Designing a nanobody against a DUF1311 domain-containing protein

The target is a DUF1311 domain-containing protein from Alphaproteobacteria: MIRKILAAALVAAPLSATSVLADADLGKEDSCKYQGQVMSAVQQARLDRVPQAQVEDTIRATSPDWPANFSNAIPQLTAHVYQMKRRDLKQYDLGEVFEAQCLENWEQIQTMKKNLADN

The starting binder is a nanobody, numbered sequentially along its chain: QVQLVETGGGLVQPGGSLRLSCTASGFPLSIFVNTWYRQAPGKQRELVAVIMPISGETNYTDSVRGRFTISRDNTKNMVYLQMNSLKPEDTAVYYCNVGSSDSWGQGTQVTVSS

All structures and binding effects described here are computed, not measured.

In the binder's CDR1 loop, Ser30 hydrogen-bonds to target His80, and Phe32 rests against target Val97 and Gln101. Would proline in place of Ser30, with tyrosine in place of Phe32, strengthen the grip? No, the predicted grip is far weaker, and no reliable pose emerges. Proline cannot make serine's hydrogen bond, and tyrosine adds a hydroxyl that needs accommodating, but either mutation could be responsible.

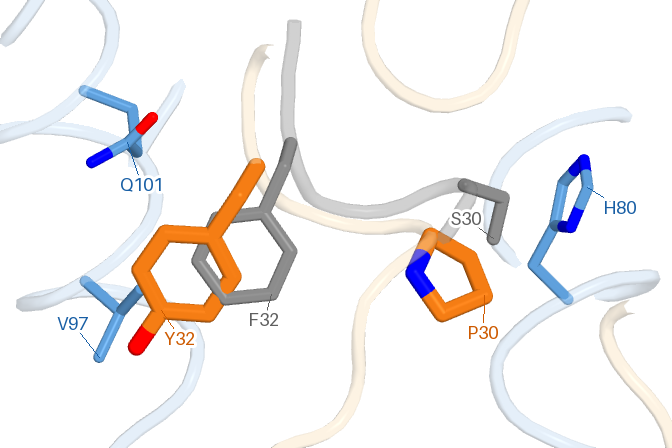
Binder Pro30 and Tyr32 near target His80, Val97 and Gln101, with old side chains gray, new ones orange and target residues blue. Here and below, any dashes link polar atoms that lie close in one sampled model; the text goes by what most predictions agree on, which may be fewer bonds.

Binder Gly26 grazes target Tyr92, while Ile54 in CDR2 lies against target Ala73, Leu77 and Phe98. Does the binder attach better with tyrosine in place of Gly26 and leucine in place of Ile54? No, it is predicted to attach much less well, again without a dependable pose. Added bulk at 26 or altered branching at 54 might spoil the fit; this design cannot separate them.

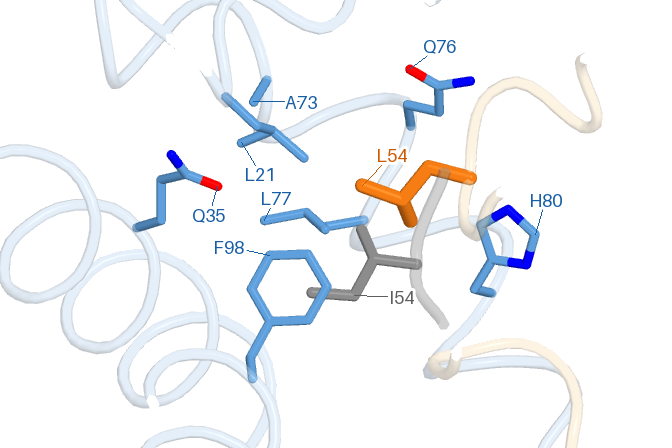
Leucine in place of binder Ile54, with target Ala73, Leu77, His80 and Phe98.

Binder Val33 touches target Asn105 and makes a backbone hydrogen bond to target Gln101. Does isoleucine in place of Val33 make the association less stable? No, the predicted association becomes more stable, and this becomes the working design. Ile33 keeps both contacts and also presses against Gln101. The pose shifts, adding backbone hydrogen bonds from binder Gly26, Ile31 and Gly99 to target Tyr92, Gln101 and Asn105, respectively. The extra carbon probably fills spare room and helps seat the loop.

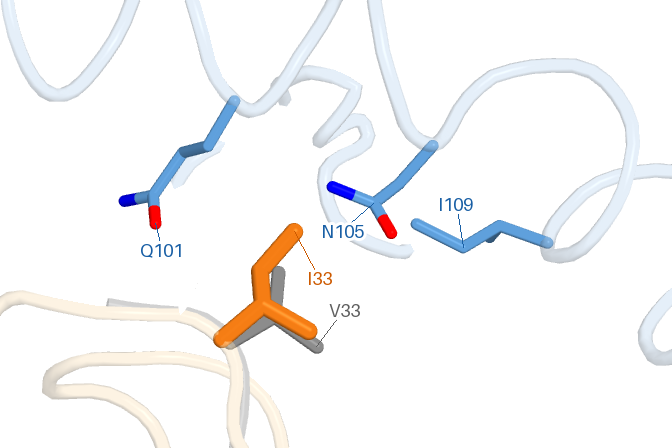
Isoleucine in place of binder Val33, with target Gln101, Asn105 and Ile109.

Binder Ile54 now nestles among target Gln76, Leu77, His80 and Phe98. How does glutamine in place of Ile54 compare with the working design? Its predicted affinity falls far short. Gln54 only brushes Gln76, and the binder moves, trading several CDR1 contacts for others. A polar amide seems a poor replacement for hydrocarbon beside leucine and phenylalanine.

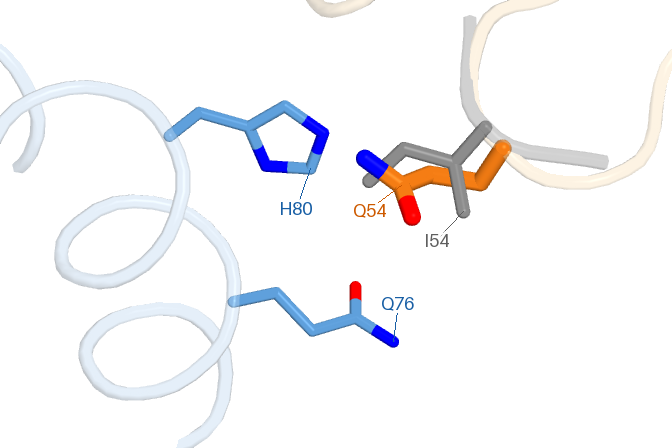
Glutamine in place of binder Ile54, with target Gln76 and His80 and the old binder overlaid on the new pose.

Does glutamate in place of Ile54, at that same patch, leave affinity intact? No, predicted affinity drops sharply, and the binder cannot be placed with confidence. Shielding a charge from water is costly, which probably makes this partly oily site unsuitable for glutamate.

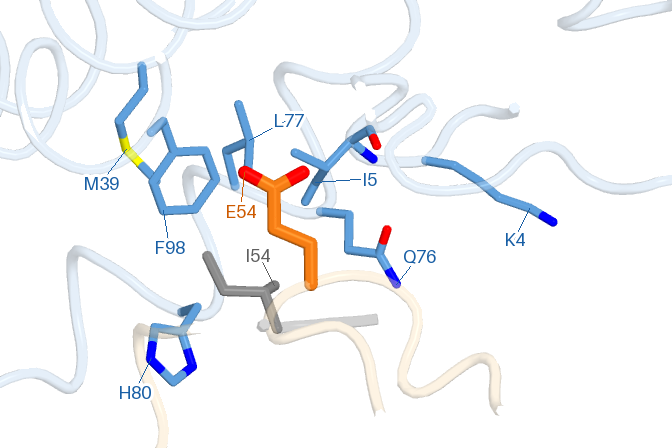
Glutamate in place of binder Ile54, overlaid on the earlier pose, with target Gln76, Leu77, His80 and Phe98.

Binder Ser30 still hydrogen-bonds to target His80. Would glutamate in place of Ser30 strengthen the grip? No, the modelled grip weakens greatly. Glu30 keeps the bond and also leans on His80, but the pose changes. Despite gains elsewhere, binder Ile54 loses target Gln76, and binder Gly99 loses its bond to target Asn105. The longer, charged side chain may satisfy its partner at the expense of the overall fit.

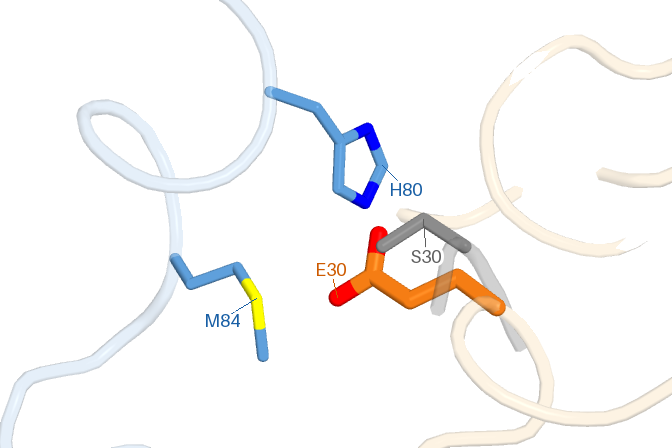
Glutamate in place of binder Ser30, with target His80 and Met84.

Binder Phe32 lies against target Val97. With asparagine in place of Phe32, does the binder attach better? No, predicted attachment is much poorer, with no trustworthy pose. A small amide probably cannot replace the ring's broad nonpolar surface. Since tyrosine also appeared in a poor design, an aromatic ring alone may not suffice either.

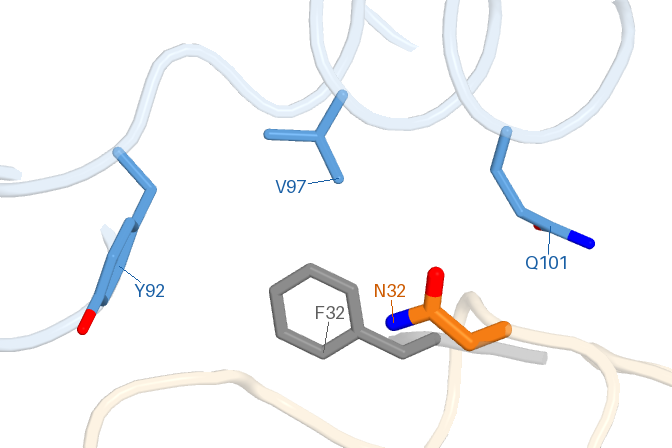
Asparagine in place of binder Phe32, with target Tyr92, Val97 and Gln101.

Binder Ser55 makes only glancing contact with target Gln76. Does leucine in place of Ser55 destabilize the association? Yes, the complex is predicted to be less stable. Leu55 reaches target Gln76 and Leu77, but the binder shifts, Ile54 loses Gln76, and the backbone bonds from binder Ile31 and Gly99 disappear. The larger side chain may crowd out better contacts.

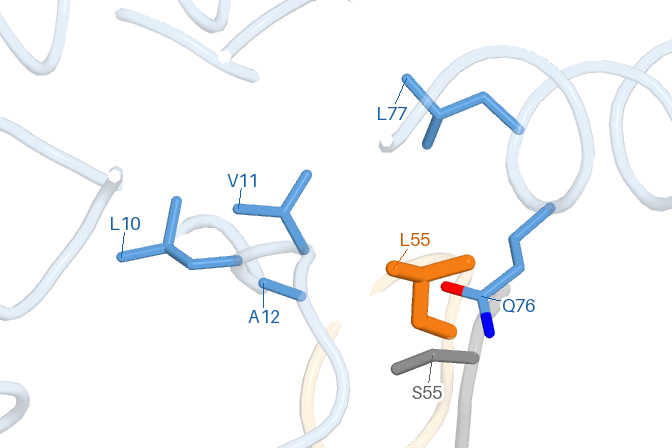
Leucine in place of binder Ser55, with target Gln76 and Leu77.

Binder Phe27 sits against target Tyr92. How does a design with glycine in place of Phe27 compare in affinity? It is predicted to outperform the working design, and so replaces it. Gly27 hardly touches Tyr92, and the adjusted pose loses the bond between binder Gly99 and target Asn105. The contacts do not explain the gain, though glycine might let CDR1 settle with less strain.

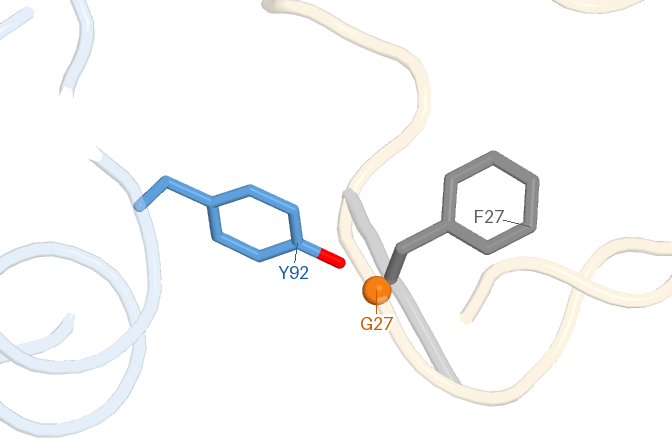
Glycine in place of binder Phe27, with target Tyr92.

Binder Pro53 touches target Phe98. Does phenylalanine in place of Pro53 leave affinity intact? No, computed affinity falls steeply. The new ring meets target Leu77, His80 and Phe98, but the binder moves. CDR1 gains some packing while losing the hydrogen bonds from binder Gly26 to target Tyr92 and from binder Ser30 to His80. Proline's compactness or rigidity probably helps both loops fit at once.

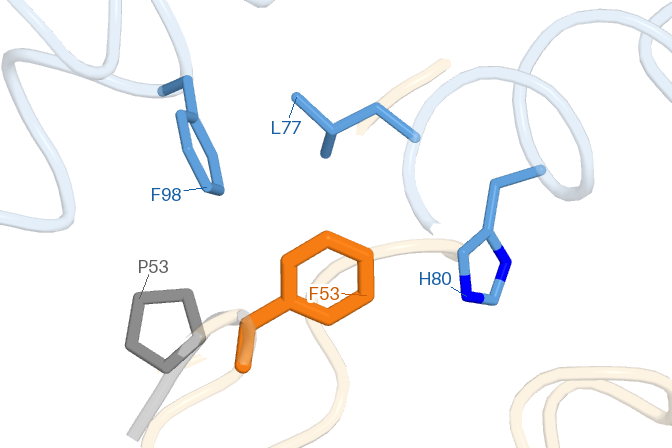
Phenylalanine in place of binder Pro53, with target Leu77, His80 and Phe98 and the old binder overlaid on the new pose.

In the working design, binder Ile54 contacts target Gln76, His80 and Phe98. Would valine in place of Ile54 strengthen the grip? No, predicted binding stays roughly where it was, and isoleucine remains. After a shift in pose, Val54 touches those same residues plus target Leu77. Unlike glutamine and glutamate, valine is nonpolar, and unlike leucine, it branches next to the backbone as isoleucine does. That resemblance may explain why it is tolerated.

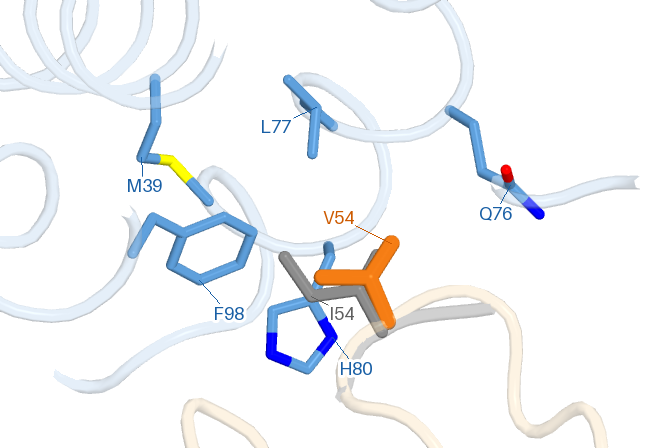
Valine in place of binder Ile54, with target Gln76, Leu77, His80 and Phe98 and the old binder overlaid on the new pose.

Gly99 in the binder's CDR3 skims target Gln101, Glu104 and Asn105. Does tyrosine in place of Gly99 make the binder attach better? No, predicted attachment is about as before, so glycine stays. Tyr99 lies against target Ala100, Gln101 and Glu104. There is room for a ring, but covering this largely polar surface seems to earn little.

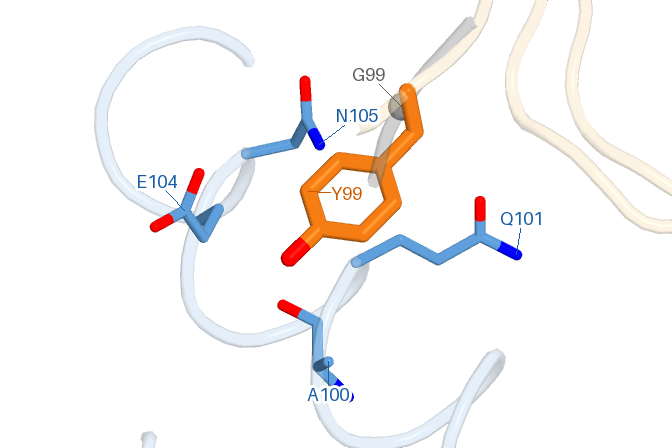
Tyrosine in place of binder Gly99, with target Ala100, Gln101, Glu104 and Asn105.

Binder Ser55 grazes target Gln76, while binder Asn59 touches target Met112 and hydrogen-bonds to its backbone. Does glycine in place of Ser55, with leucine in place of Asn59, make the association less stable? No, predicted stability rises, and both mutations enter the working design. In the shifted pose, Gly55 still only grazes Gln76, while Leu59 gives up the hydrogen bond and rests on target Met112 and Lys113. Leucine may suit their hydrocarbon portions, and glycine may ease the loop's turn, but neither can be credited alone.

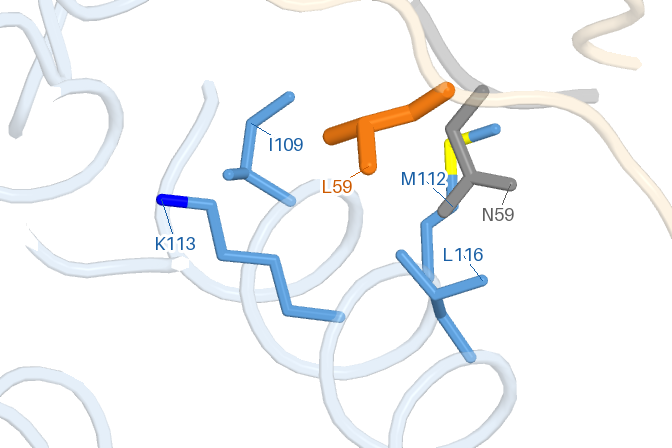
Leucine in place of binder Asn59, with target Ile109, Met112, Lys113 and Leu116.

Binder Gly27 lightly touches target Tyr92, and binder Ile33 contacts target Gln101 and Asn105. How does phenylalanine in place of Gly27, with valine in place of Ile33, compare with the working design? It falls far short in predicted affinity. Phe27 regains Tyr92, and Val33 keeps its backbone bond but no longer packs against Gln101. Despite some new contacts, binder Ile31 loses its bond to Gln101, and binder Phe32 loses Tyr92. This double reversal agrees with the earlier individual gains, without showing which matters more.

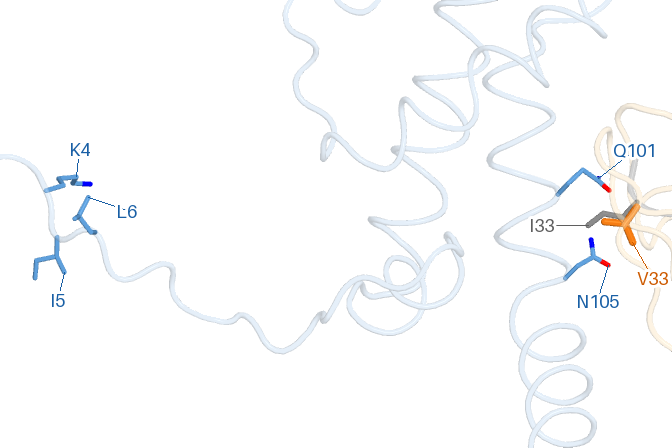
Valine in place of binder Ile33, with target Gln101 and Asn105.

Binder Ser101 has no lasting contact with the target. Does asparagine in place of Ser101 leave affinity intact? Yes, predicted affinity is about the same, and serine is kept. Asn101 also makes no steady contact, so exchanging these small polar residues probably matters little.

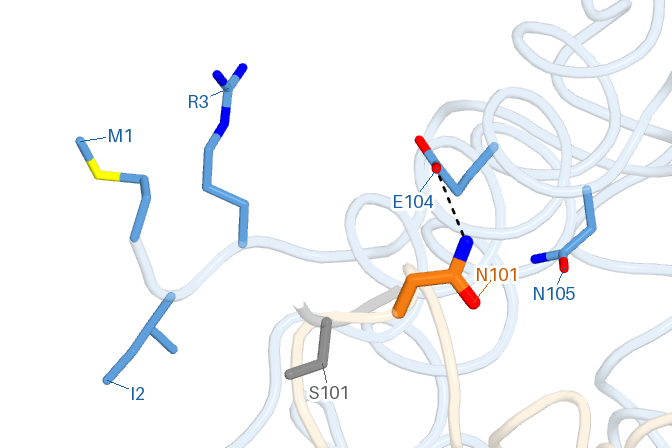
Asparagine in place of binder Ser101, with target Glu104 and Asn105.

Binder Leu59 rests on target Met112 and Lys113, while binder Val98 has no regular target partner. Would phenylalanine in place of Leu59, with tyrosine in place of Val98, strengthen the grip? No, the predicted grip is far weaker. Phe59 has the same partners, Tyr98 finds none, and the pose shifts. These contacts leave the loss unexplained; either ring might disturb the fit or the nanobody's own packing.

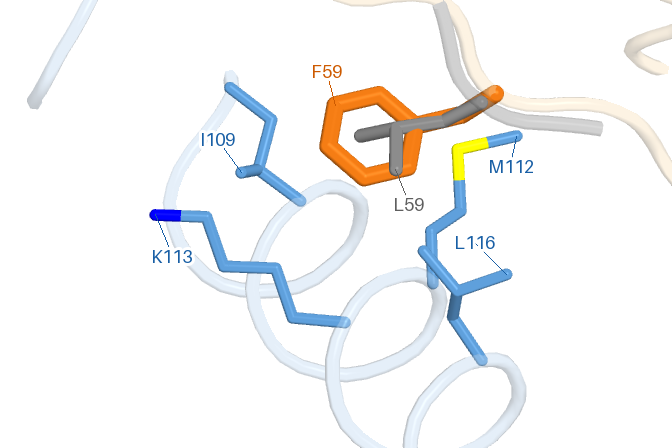
Phenylalanine in place of binder Leu59, with target Ile109, Met112, Lys113 and Leu116.

The best design carries Gly27, Ile33, Gly55 and Leu59. It has a confidently modelled interface and is predicted to bind far better than the starting nanobody. Its sequence is: QVQLVETGGGLVQPGGSLRLSCTASGGPLSIFINTWYRQAPGKQRELVAVIMPIGGETLYTDSVRGRFTISRDNTKNMVYLQMNSLKPEDTAVYYCNVGSSDSWGQGTQVTVSS

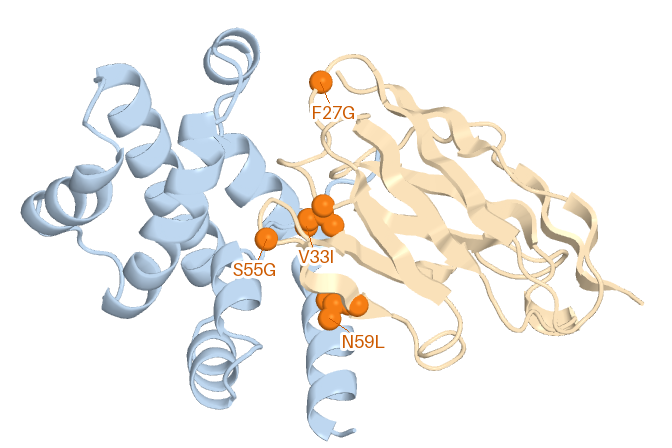
The final complex, with the target pale blue, the binder pale orange and the changed side chains as orange spheres.

Against this largely helical site, the predictions favor closely fitting nonpolar side chains supported by hydrogen bonds. In CDR1, they favor a small Ser30 bonding to target His80, Phe32 against target Tyr92 and Val97, and Ile33 against target Gln101 and Asn105. Binder Pro28 and Ile31 add packing around Tyr92, while the backbone bonds to Tyr92 and Gln101. In CDR2, they favor a compact Pro53 and isoleucine or valine at 54, facing target Leu77 and Phe98.

Binder Leu47, Val50 and Leu59 cover target Met112, and binder Met52 meets target Ile109. Binder Tyr37 hydrogen-bonds to target Gln108, and binder Glu57 forms a salt bridge with target Lys113. Of these binder positions, only 59 was varied, and only in paired mutations.

The predictions favor glycine at binder position 27 and a small residue at 55, with little preference among the residues tried at 99 and 101. They argue against polar or charged side chains at 54, glutamate at 30, asparagine at 32, and added bulk at 53 or 55, where new local contacts come with losses elsewhere.